# A helical minibinder against a cyclic nucleotide-binding domain

The starting design is an 86-residue minibinder that sets three helices against a mostly helical face of its target, a cyclic nucleotide-binding domain (cNMP-BD) protein from Methylophilaceae.

Target sequence: MYPDLVHLGGADKYFEEILEIVNKIKLFGDFSNEEVRYLCSYMQCYAAPRDCQLLTEGDPGDYLLLILTGEVNVIKDIPNKGIQTIAKVGAGAIIGEMSMIDGMPRSASCVASLPTDFAVLSRDALYQLLANMPKLGNKVLIRLLQLLTARFRESYDRILPKTLGELI

Starting binder: HATDEQDAEFARYATRSLNAMAKFADSPESYGDEVLKHISLQDLADLSIGLKRTGKYTPEVEQKFIKVMKRKGVPEDKRQEILAAN

Predicted starting complex, target first:
């Protein structure tokens, strides 16, 4: 974790905020209050000041962030164009999930553009969840994989929507 | 269009999605089967078409598709049909 982060403690303190976010995210909307409470027991929360680096492109990473409050710029160093902000995300966004799942380097940098609070789920914590609560762990994995497929489909539709629609 | 930023963005997400699916297909645990049930054959076809159109469909990519479809129990003739779409 980066040195400017302030550890806020376990995510159970933010249960209501996390429950609201989980229910708001369509793919996660069938989690019970009890399931969210158990999930919170596997997460830790942090606060980042403005301009704090949250993720660095090219770094290894084995955790994801669930944004609770604030705003984060997603930044990529594009050849011949330099550093570009490619997205801006706020509360309810999940970042860093790809590296946590597939073990490959971070695909972009993420920087807090406002003071930002977030919950962290590590790969080790996810494996402990799978071991201790297999049904809940499977549910989390399924939703994370569905998030990845939704993101590629969103990009796919933007790039080739009419041509691909004709093939289907 | 294979080299523009939009194509590059798609290829990144598609490659990372396929890598994750292949990792679950390699897992000996029952959660691999449960997770892969929620990936449709249409999702796999769309990924394959998109990786071809962005110029990122390699023999290694093809083997990952085959691995995932085998884990899902898809017979060889259907696997070939899905991978032949473009």
């Amino acid at each position: 974790m980066y040195p400017d982060l302030v550890h806020l403690g376990g995510a159970d303190k933010y249960f209501e905020e996390i429950l609201e976010i989980v229910n708001k995210i369509k793919l996660f909307g069938d989690f019970s209050n009890e399931e969210v409470r158990y999930l919170c027991s596997y997460m830790q929360c942090y606060a980042a000041p403005r301009d704090c680096q949250l993720l660095t492109e090219g770094d290894p990473g084995d955790y994801l962030l669930l944004i609770l409050t604030g705003e984060v710029n997603v930044i990529k160093d594009i050849p011949n164009k330099g550093i570009q902000t490619i997205a801006k995300v706020g509360a309810g966004a999940i970042i860093g999930e790809m590296s946590m799942i597939d073990g490959m380097p971070r695909s972009a940098s993420c920087v807090a553009s406002l003071p930002t609070d977030f919950a962290v789920l590590s790969r080790d914590a996810l494996y402990q969840l799978l071991a201790n609560m297999p049904k809940l762990g499977n549910k989390v994995l399924i939703r994370l994989l569905q998030l990845l497929t939704a993101r590629f489909r969103e990009s796919y539709d933007r790039i080739l929507p009419k041509t691909l629609g004709e093939l289907i | 269009h294979a080299t523009d930023e939009q194509d590059a963005e798609f290829a990144r997400y598609a490659t990372r999605s396929l890598n994750a699916m292949a990792k679950f297909a390699d897992s000996p645990e029952s959660y691999g089967d449960e997770v892969l049930k929620h990936i449709s054959l249409q999702d796999l076809a769309d990924l394959s078409i998109g990786l071809k159109r962005t110029g990122k469909y390699t023999p290694e990519v093809e083997q990952k598709f085959i691995k995932v479809m085998k884990r899902k129990g898809v017979p060889e003739d259907k696997r070939q049909e899905i991978l032949a779409a473009n």

Binder helix 1 runs across the target's M98 to P105 stretch and the helix bearing F152. Helix 2 covers target L141, I142 and L145, while helix 3 brings two aspartates up to target R153.

All structures and outcomes here are computed rather than measured, each effect coming from a comparison of how a structure prediction model scores the interfaces. Every step makes swaps in the binder, starting from the baseline, the best design so far.

## Charged edges and hydrophobic patches

Problem 1. Binder R12 lies near the like-charged target K76, and D43 forms a salt bridge with target R153. What follows from R12K with D43G?

Solution. The variant scores below the baseline, and the model cannot place it reliably. Lysine keeps the positive charge, while glycine removes a side chain and may loosen helix 3. Either swap could be responsible.

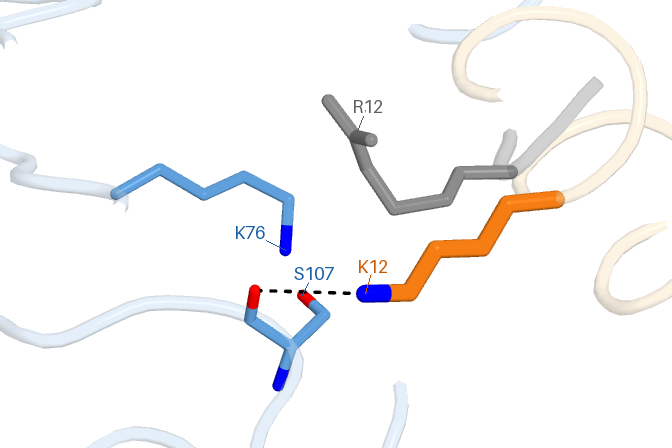
R12K beside target K76 and S107, with the old side chain gray, the new one orange and target residues blue. Throughout, dashed lines are the polar contacts of just the one model drawn; the text goes by what most predictions agree on, which may be fewer bonds.

Problem 2. Binder E9 grazes target S155 and R158, and Y31 rests on target L130 and L141. How do E9I and Y31S fare?

Solution. Predicted affinity falls, and no dependable pose emerges. Serine is probably too small to cover the two leucines, though E9I may contribute.

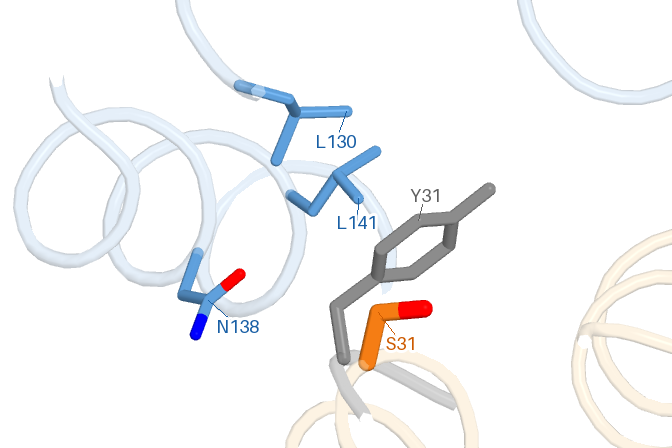
Y31S, laid onto the earlier pose, with target L130, N138 and L141.

## Around target F152 and L145

Problem 3. Binder S17 only brushes target L148, T149 and F152, while L47 lies against target F152. What do S17M and L47M do?

Solution. The pair is predicted to be neutral, so the starting design remains the baseline. M17 reaches target T149 and F152, and M47 keeps the leucine's contact. The contacts do not explain why the added packing brings no gain.

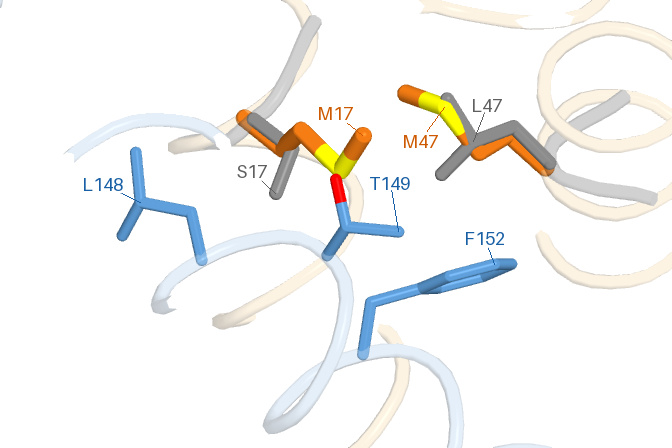
S17M and L47M with target L148, T149 and F152.

Problem 4. Binder F10 sits among target F152, S155, Y156 and I159, and E34 skims target N138 and I142. What comes of F10L with E34H?

Solution. Predicted affinity rises sharply, and both swaps enter the baseline. L10 keeps the ring's partners and adds a backbone hydrogen bond to target S155, while H34 settles against target N138. Binder E9 and I49 also gain packing, on target S155 and Y156 respectively. The smaller leucine may let the helices seat more closely, but its share cannot be separated from the histidine's.

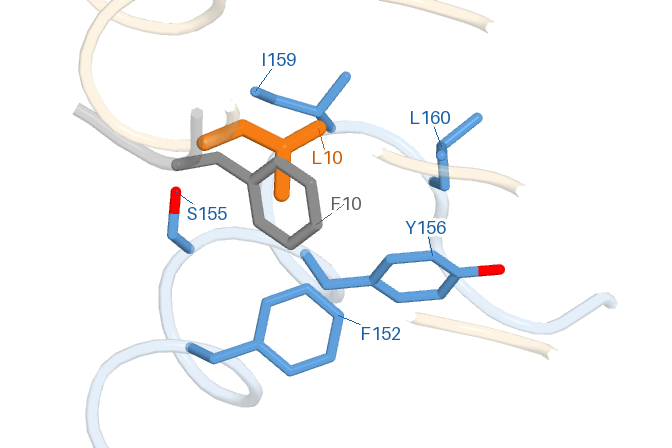
F10L with target F152, S155, Y156, I159 and L160.

Problem 5. Binder F24 nestles against target I101, L141 and L145, and loop residue I39 also meets that L145. How does F24Y with I39V compare?

Solution. It scores far below the baseline. Y24 retains only target L141, V39 scarcely reaches target L145, and binder V35 loses that leucine too. A hydroxyl is costly to bury among hydrocarbon side chains, which makes tyrosine a plausible cause, though it is not tested alone.

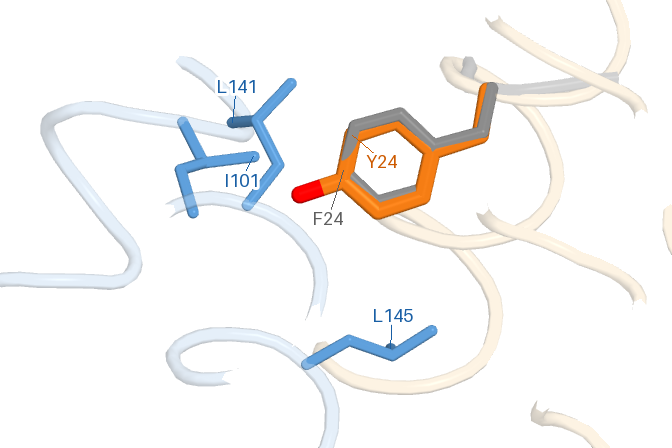
F24Y with target I101, L141 and L145.

Problem 6. Binder L10 contacts target F152, S155, Y156 and I159, and D43 pairs with target R153. What is the effect of L10A and D43M?

Solution. Together they are predicted to be strongly deleterious. A10 touches only target S155, M43 trades the salt bridge for packing on target T149, and binder D46 loses target F152 and Y156. Alanine likely leaves a hollow where leucine fits.

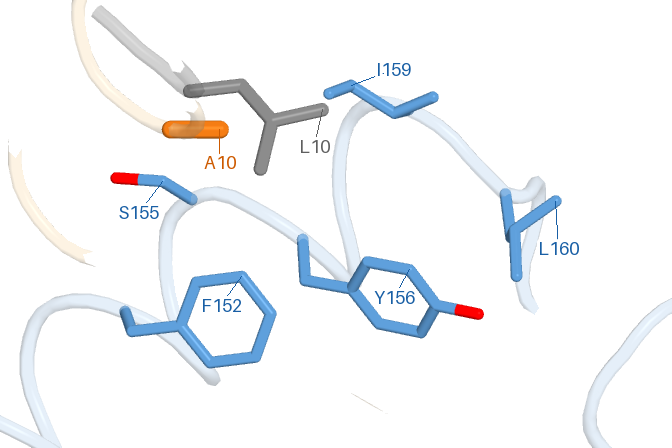
L10A with target F152, S155, Y156, I159 and L160.

## The middle of helix 1

Problem 7. Binder E9 touches target S155 and forms a salt bridge with target R158, while Y13 lies on target M98, R151 and F152. What happens with E9D and Y13S?

Solution. By the model, the variant is much less likely to bind, and its position is uncertain. Serine presumably cannot span the two target segments as the ring does, and the shorter aspartate may fall short of the arginine.

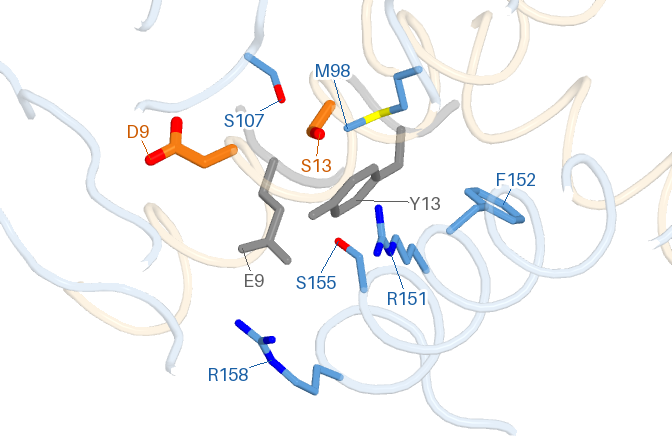
Y13S and E9D, laid onto the earlier pose, with target M98, S107, R151, F152, S155 and R158.

Problem 8. Binder R16 forms a salt bridge with target D102, lies along M98 and M104, and hydrogen-bonds to target S99 and nearby backbone. Binder D43 pairs with target R153. What about R16I with D43R?

Solution. Predicted affinity falls steeply, with no trustworthy pose. Isoleucine cannot make arginine's polar bonds, and R43 would face a like charge, so both swaps are suspects.

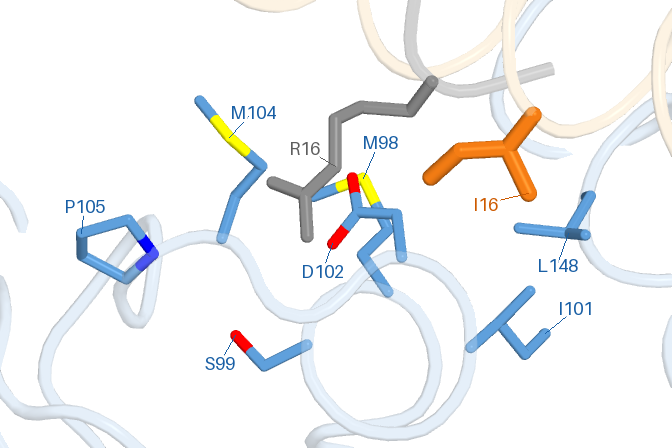
R16I with target M98, S99, D102, M104 and P105.

## The end of helix 1 and the neighbouring helices

Problem 9. Binder K23 lightly touches target I101 and D102, and R53 leans on target I159 and L160. What do K23R and R53K change?

Solution. The variant scores level with the baseline and is not kept. R23 lies against target D102 but also nears the positive target R123, while K53 holds only target L160. Small gains and losses may cancel.

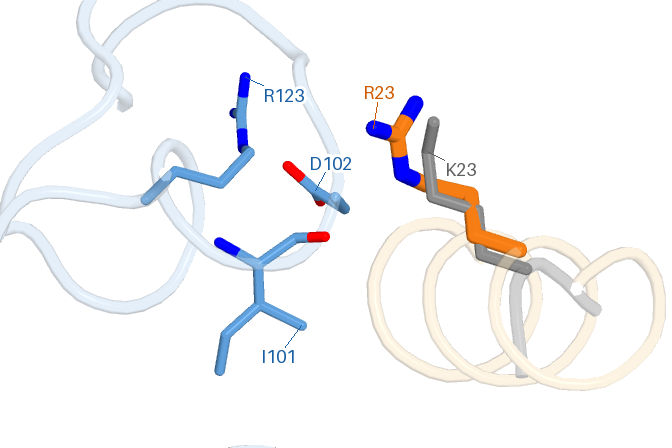
K23R with target I101, D102 and R123.

Problem 10. Binder K23 still grazes target I101 and D102, and I39 rests on target L145. What if K23R comes with I39V?

Solution. This pair is predicted to boost binding and joins the baseline. R23 meets target D102 and hydrogen-bonds to the backbone of target I101, though it remains near target R123. Binder N19 gains target M104, while V39 hardly touches target L145. The new hydrogen bond may help, but neither swap is isolated. Valine's acceptance here points to F24Y as the likelier trouble in step 5.

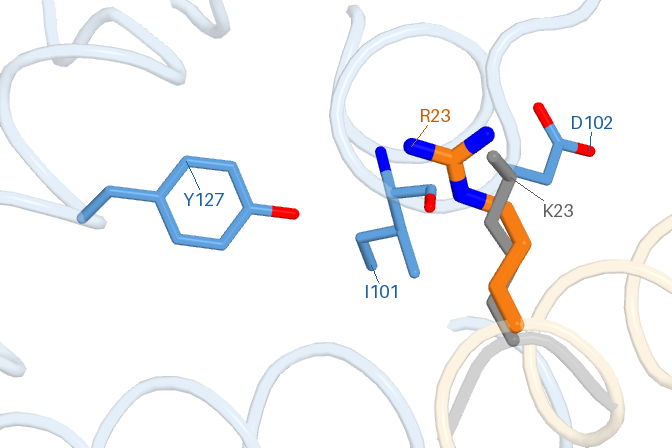
K23R with target I101, D102 and Y127.

Problem 11. Binder Y31 covers target L130 and L141, and L47 touches target F152. Where do Y31N and L47I lead?

Solution. They are predicted to diminish binding. I47 keeps its partner, but N31 makes only glancing contacts, and packing is lost at binder L10, V35 and D46. As in step 2, a small polar residue seems a poor substitute for the ring.

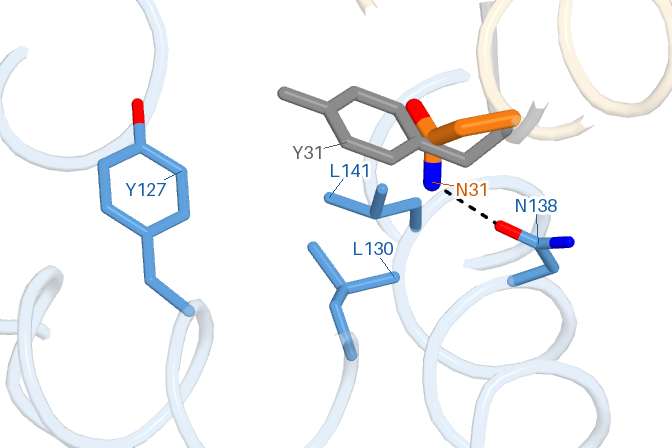
Y31N with target Y127, L130, N138 and L141.

## Early helix 1 and helix 3

Problem 12. Binder L10 fits among target F152, S155, Y156 and I159, and R53 lies on target I159 and L160. How do L10W and R53W score?

Solution. They score far below the baseline. W10 keeps the same neighbours, hydrogen-bonding to target F152's backbone instead of S155, and W53 holds only target L160. Binder V39 gains target L145, but E9 loses its salt bridge and packing, and A14 loses target F152. The bulky rings may prop the interface open.

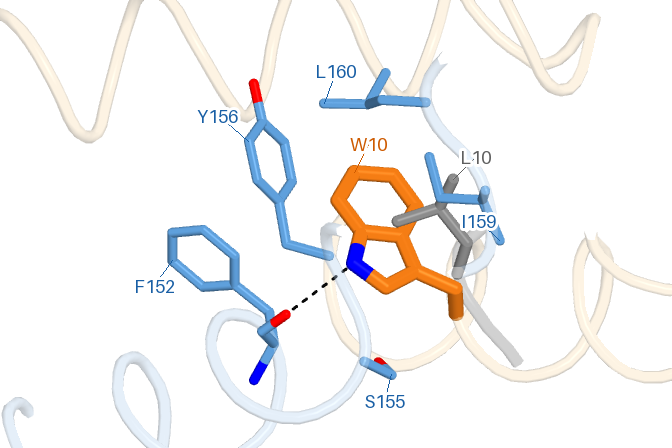
L10W with target F152, S155, Y156, I159 and L160.

Problem 13. Binder D7 just reaches target I159, and R12 presses against the like-charged target K76. What results from D7K with R12F?

Solution. Predicted affinity is about unchanged, and the baseline stands. K7 finds no lasting partner, while F12 lies on target M98 and S107. Binder Q6, A20 and R23 gain packing, but R53 loses target I159. A benefit from one swap could be masked by the other.

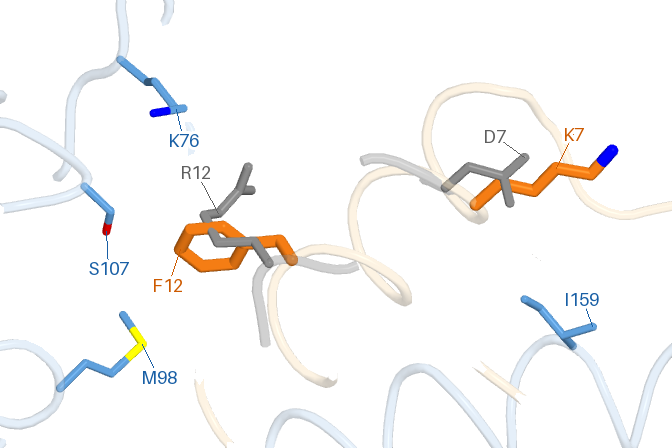
R12F and D7K with target K76, M98, S107 and I159.

Problem 14. Binder R12 remains beside target K76, and D43 pairs with target R153. What does R12F do alongside D43L?

Solution. The combination is predicted to be beneficial and becomes the baseline. F12 again covers target M98 and S107, L43 lies against target T149 and F152, and binder A20 and R23 gain packing. Relief of charge repulsion and added hydrophobic contact probably outweigh the lost salt bridge. Step 13 suggests that leucine matters, although D7K clouds the comparison. Losing that bridge therefore seems insufficient to explain steps 1, 6 and 8.

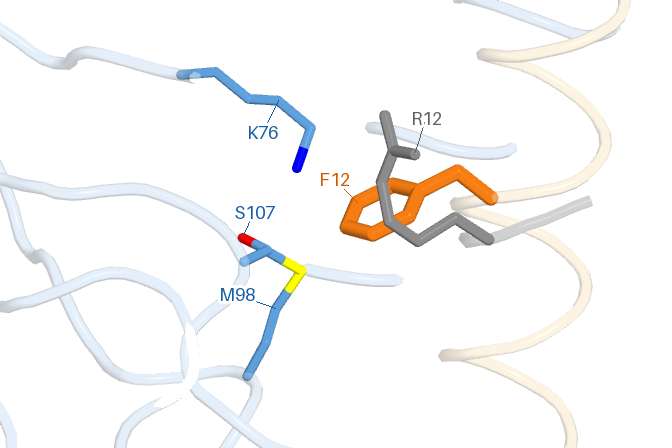
R12F with target K76, M98 and S107.

## Along helix 1, from target D102 to F152

Problem 15. Binder R16 bonds with target S99, D102 and the backbone of M104 and P105, while V35 sits on target L141, I142 and L145. What follows from R16H and V35M?

Solution. The model makes this variant far less likely to bind. M35 keeps valine's partners. H16 hydrogen-bonds to target D102 but lacks the salt bridge and the other hydrogen bonds, and binder N19 and F24 lose target M104 and I101 respectively. Histidine, shorter and mostly uncharged, probably cannot sustain arginine's network.

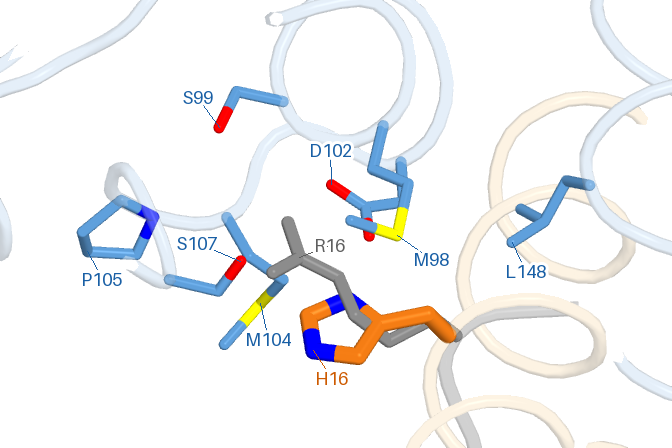
R16H with target M98, S99, D102, M104 and P105.

Problem 16. Binder R16 holds its network around target D102, and A20 tucks against target I101 and D102. How do R16F and A20L fare?

Solution. Predicted affinity falls, and the binder shifts on the target. F16 now lies on target I101 and D102, L20 meets target L144 and L145, and Y13 gains a hydrogen bond to target E97. Binder F12, N19 and R23 lose earlier partners. The new arrangement apparently does not repay the loss of arginine's polar bonds.

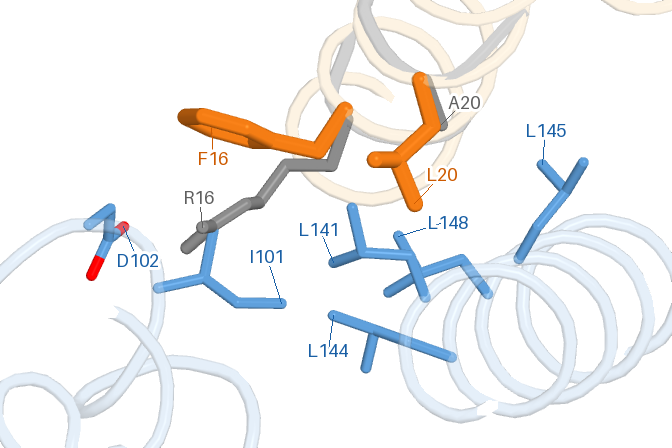
R16F and A20L, with the old binder laid onto the new pose, beside target I101, D102, L144 and L145.

Problem 17. Binder Y13 spans target M98, R151 and F152, and H38 rests on target I142. What is the effect of Y13E with H38S?

Solution. The pair is predicted to diminish binding greatly, and the model settles on no clear placement. Together with step 7, this suggests that position 13 needs its ring, though both steps carry a second swap.

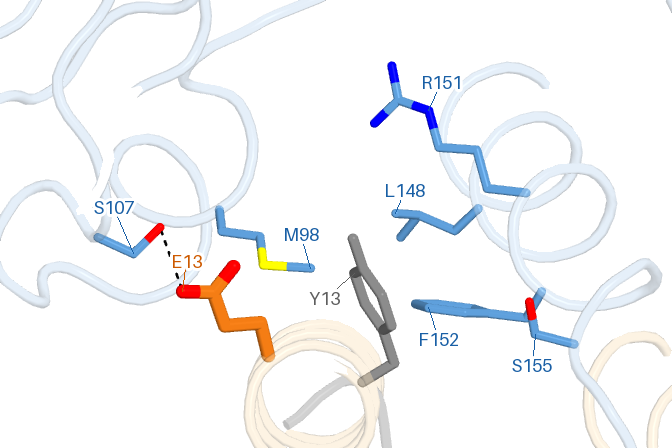
Y13E with target M98, R151 and F152 among its neighbours.

Problem 18. Binder A14 faces target F152, and R23 lies along target D102 and G103. What comes of A14L and R23N?

Solution. The variant scores far below the baseline and yields no reliable complex. Leucine may crowd target F152, and asparagine lacks arginine's reach and charge, but neither explanation is tested alone.

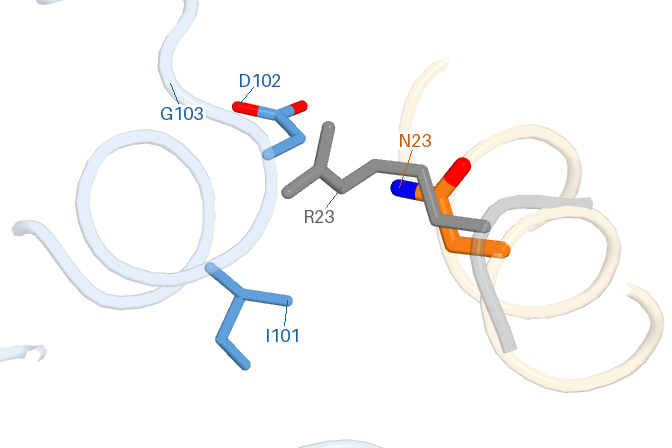
R23N with target I101, D102 and G103.

## The whole interface

The best design is the baseline from step 14, carrying F10L, R12F, K23R, E34H, I39V and D43L. It scores far above the start, and its interface is predicted with confidence.

Final binder: HATDEQDAELAFYATRSLNAMARFADSPESYGDHVLKHVSLQLLADLSIGLKRTGKYTPEVEQKFIKVMKRKGVPEDKRQEILAAN

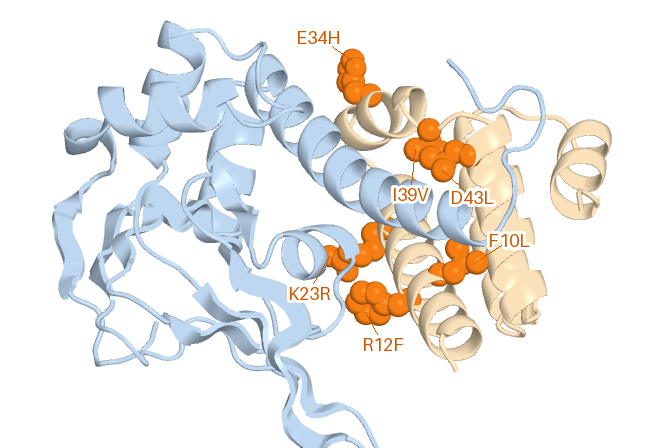
The final complex, with the target pale blue, the binder pale orange and side chains that differ from the start as orange spheres.

The predictions favor hydrophobic side chains of fitting size around target F152: leucine at binder positions 10 and 43, tyrosine at 13 and a small alanine at 14. They also favor binder F12 over target M98, and binder F24, Y31 and V35 across the patch around target L141, with H34 at its edge.

The favored polar anchor is binder R16, bonded to target D102, S99 and nearby backbone, with R23 alongside. Binder E9 and D46 keep salt bridges to target R158 and R153.

Because swaps come in pairs, warnings about single positions are inferences. On the binder, the predictions argue against very small or very large residues at 10, small or acidic replacements for Y13, small polar ones for Y31, a hydroxyl on F24, added bulk at 14 and replacing the arginine at 16.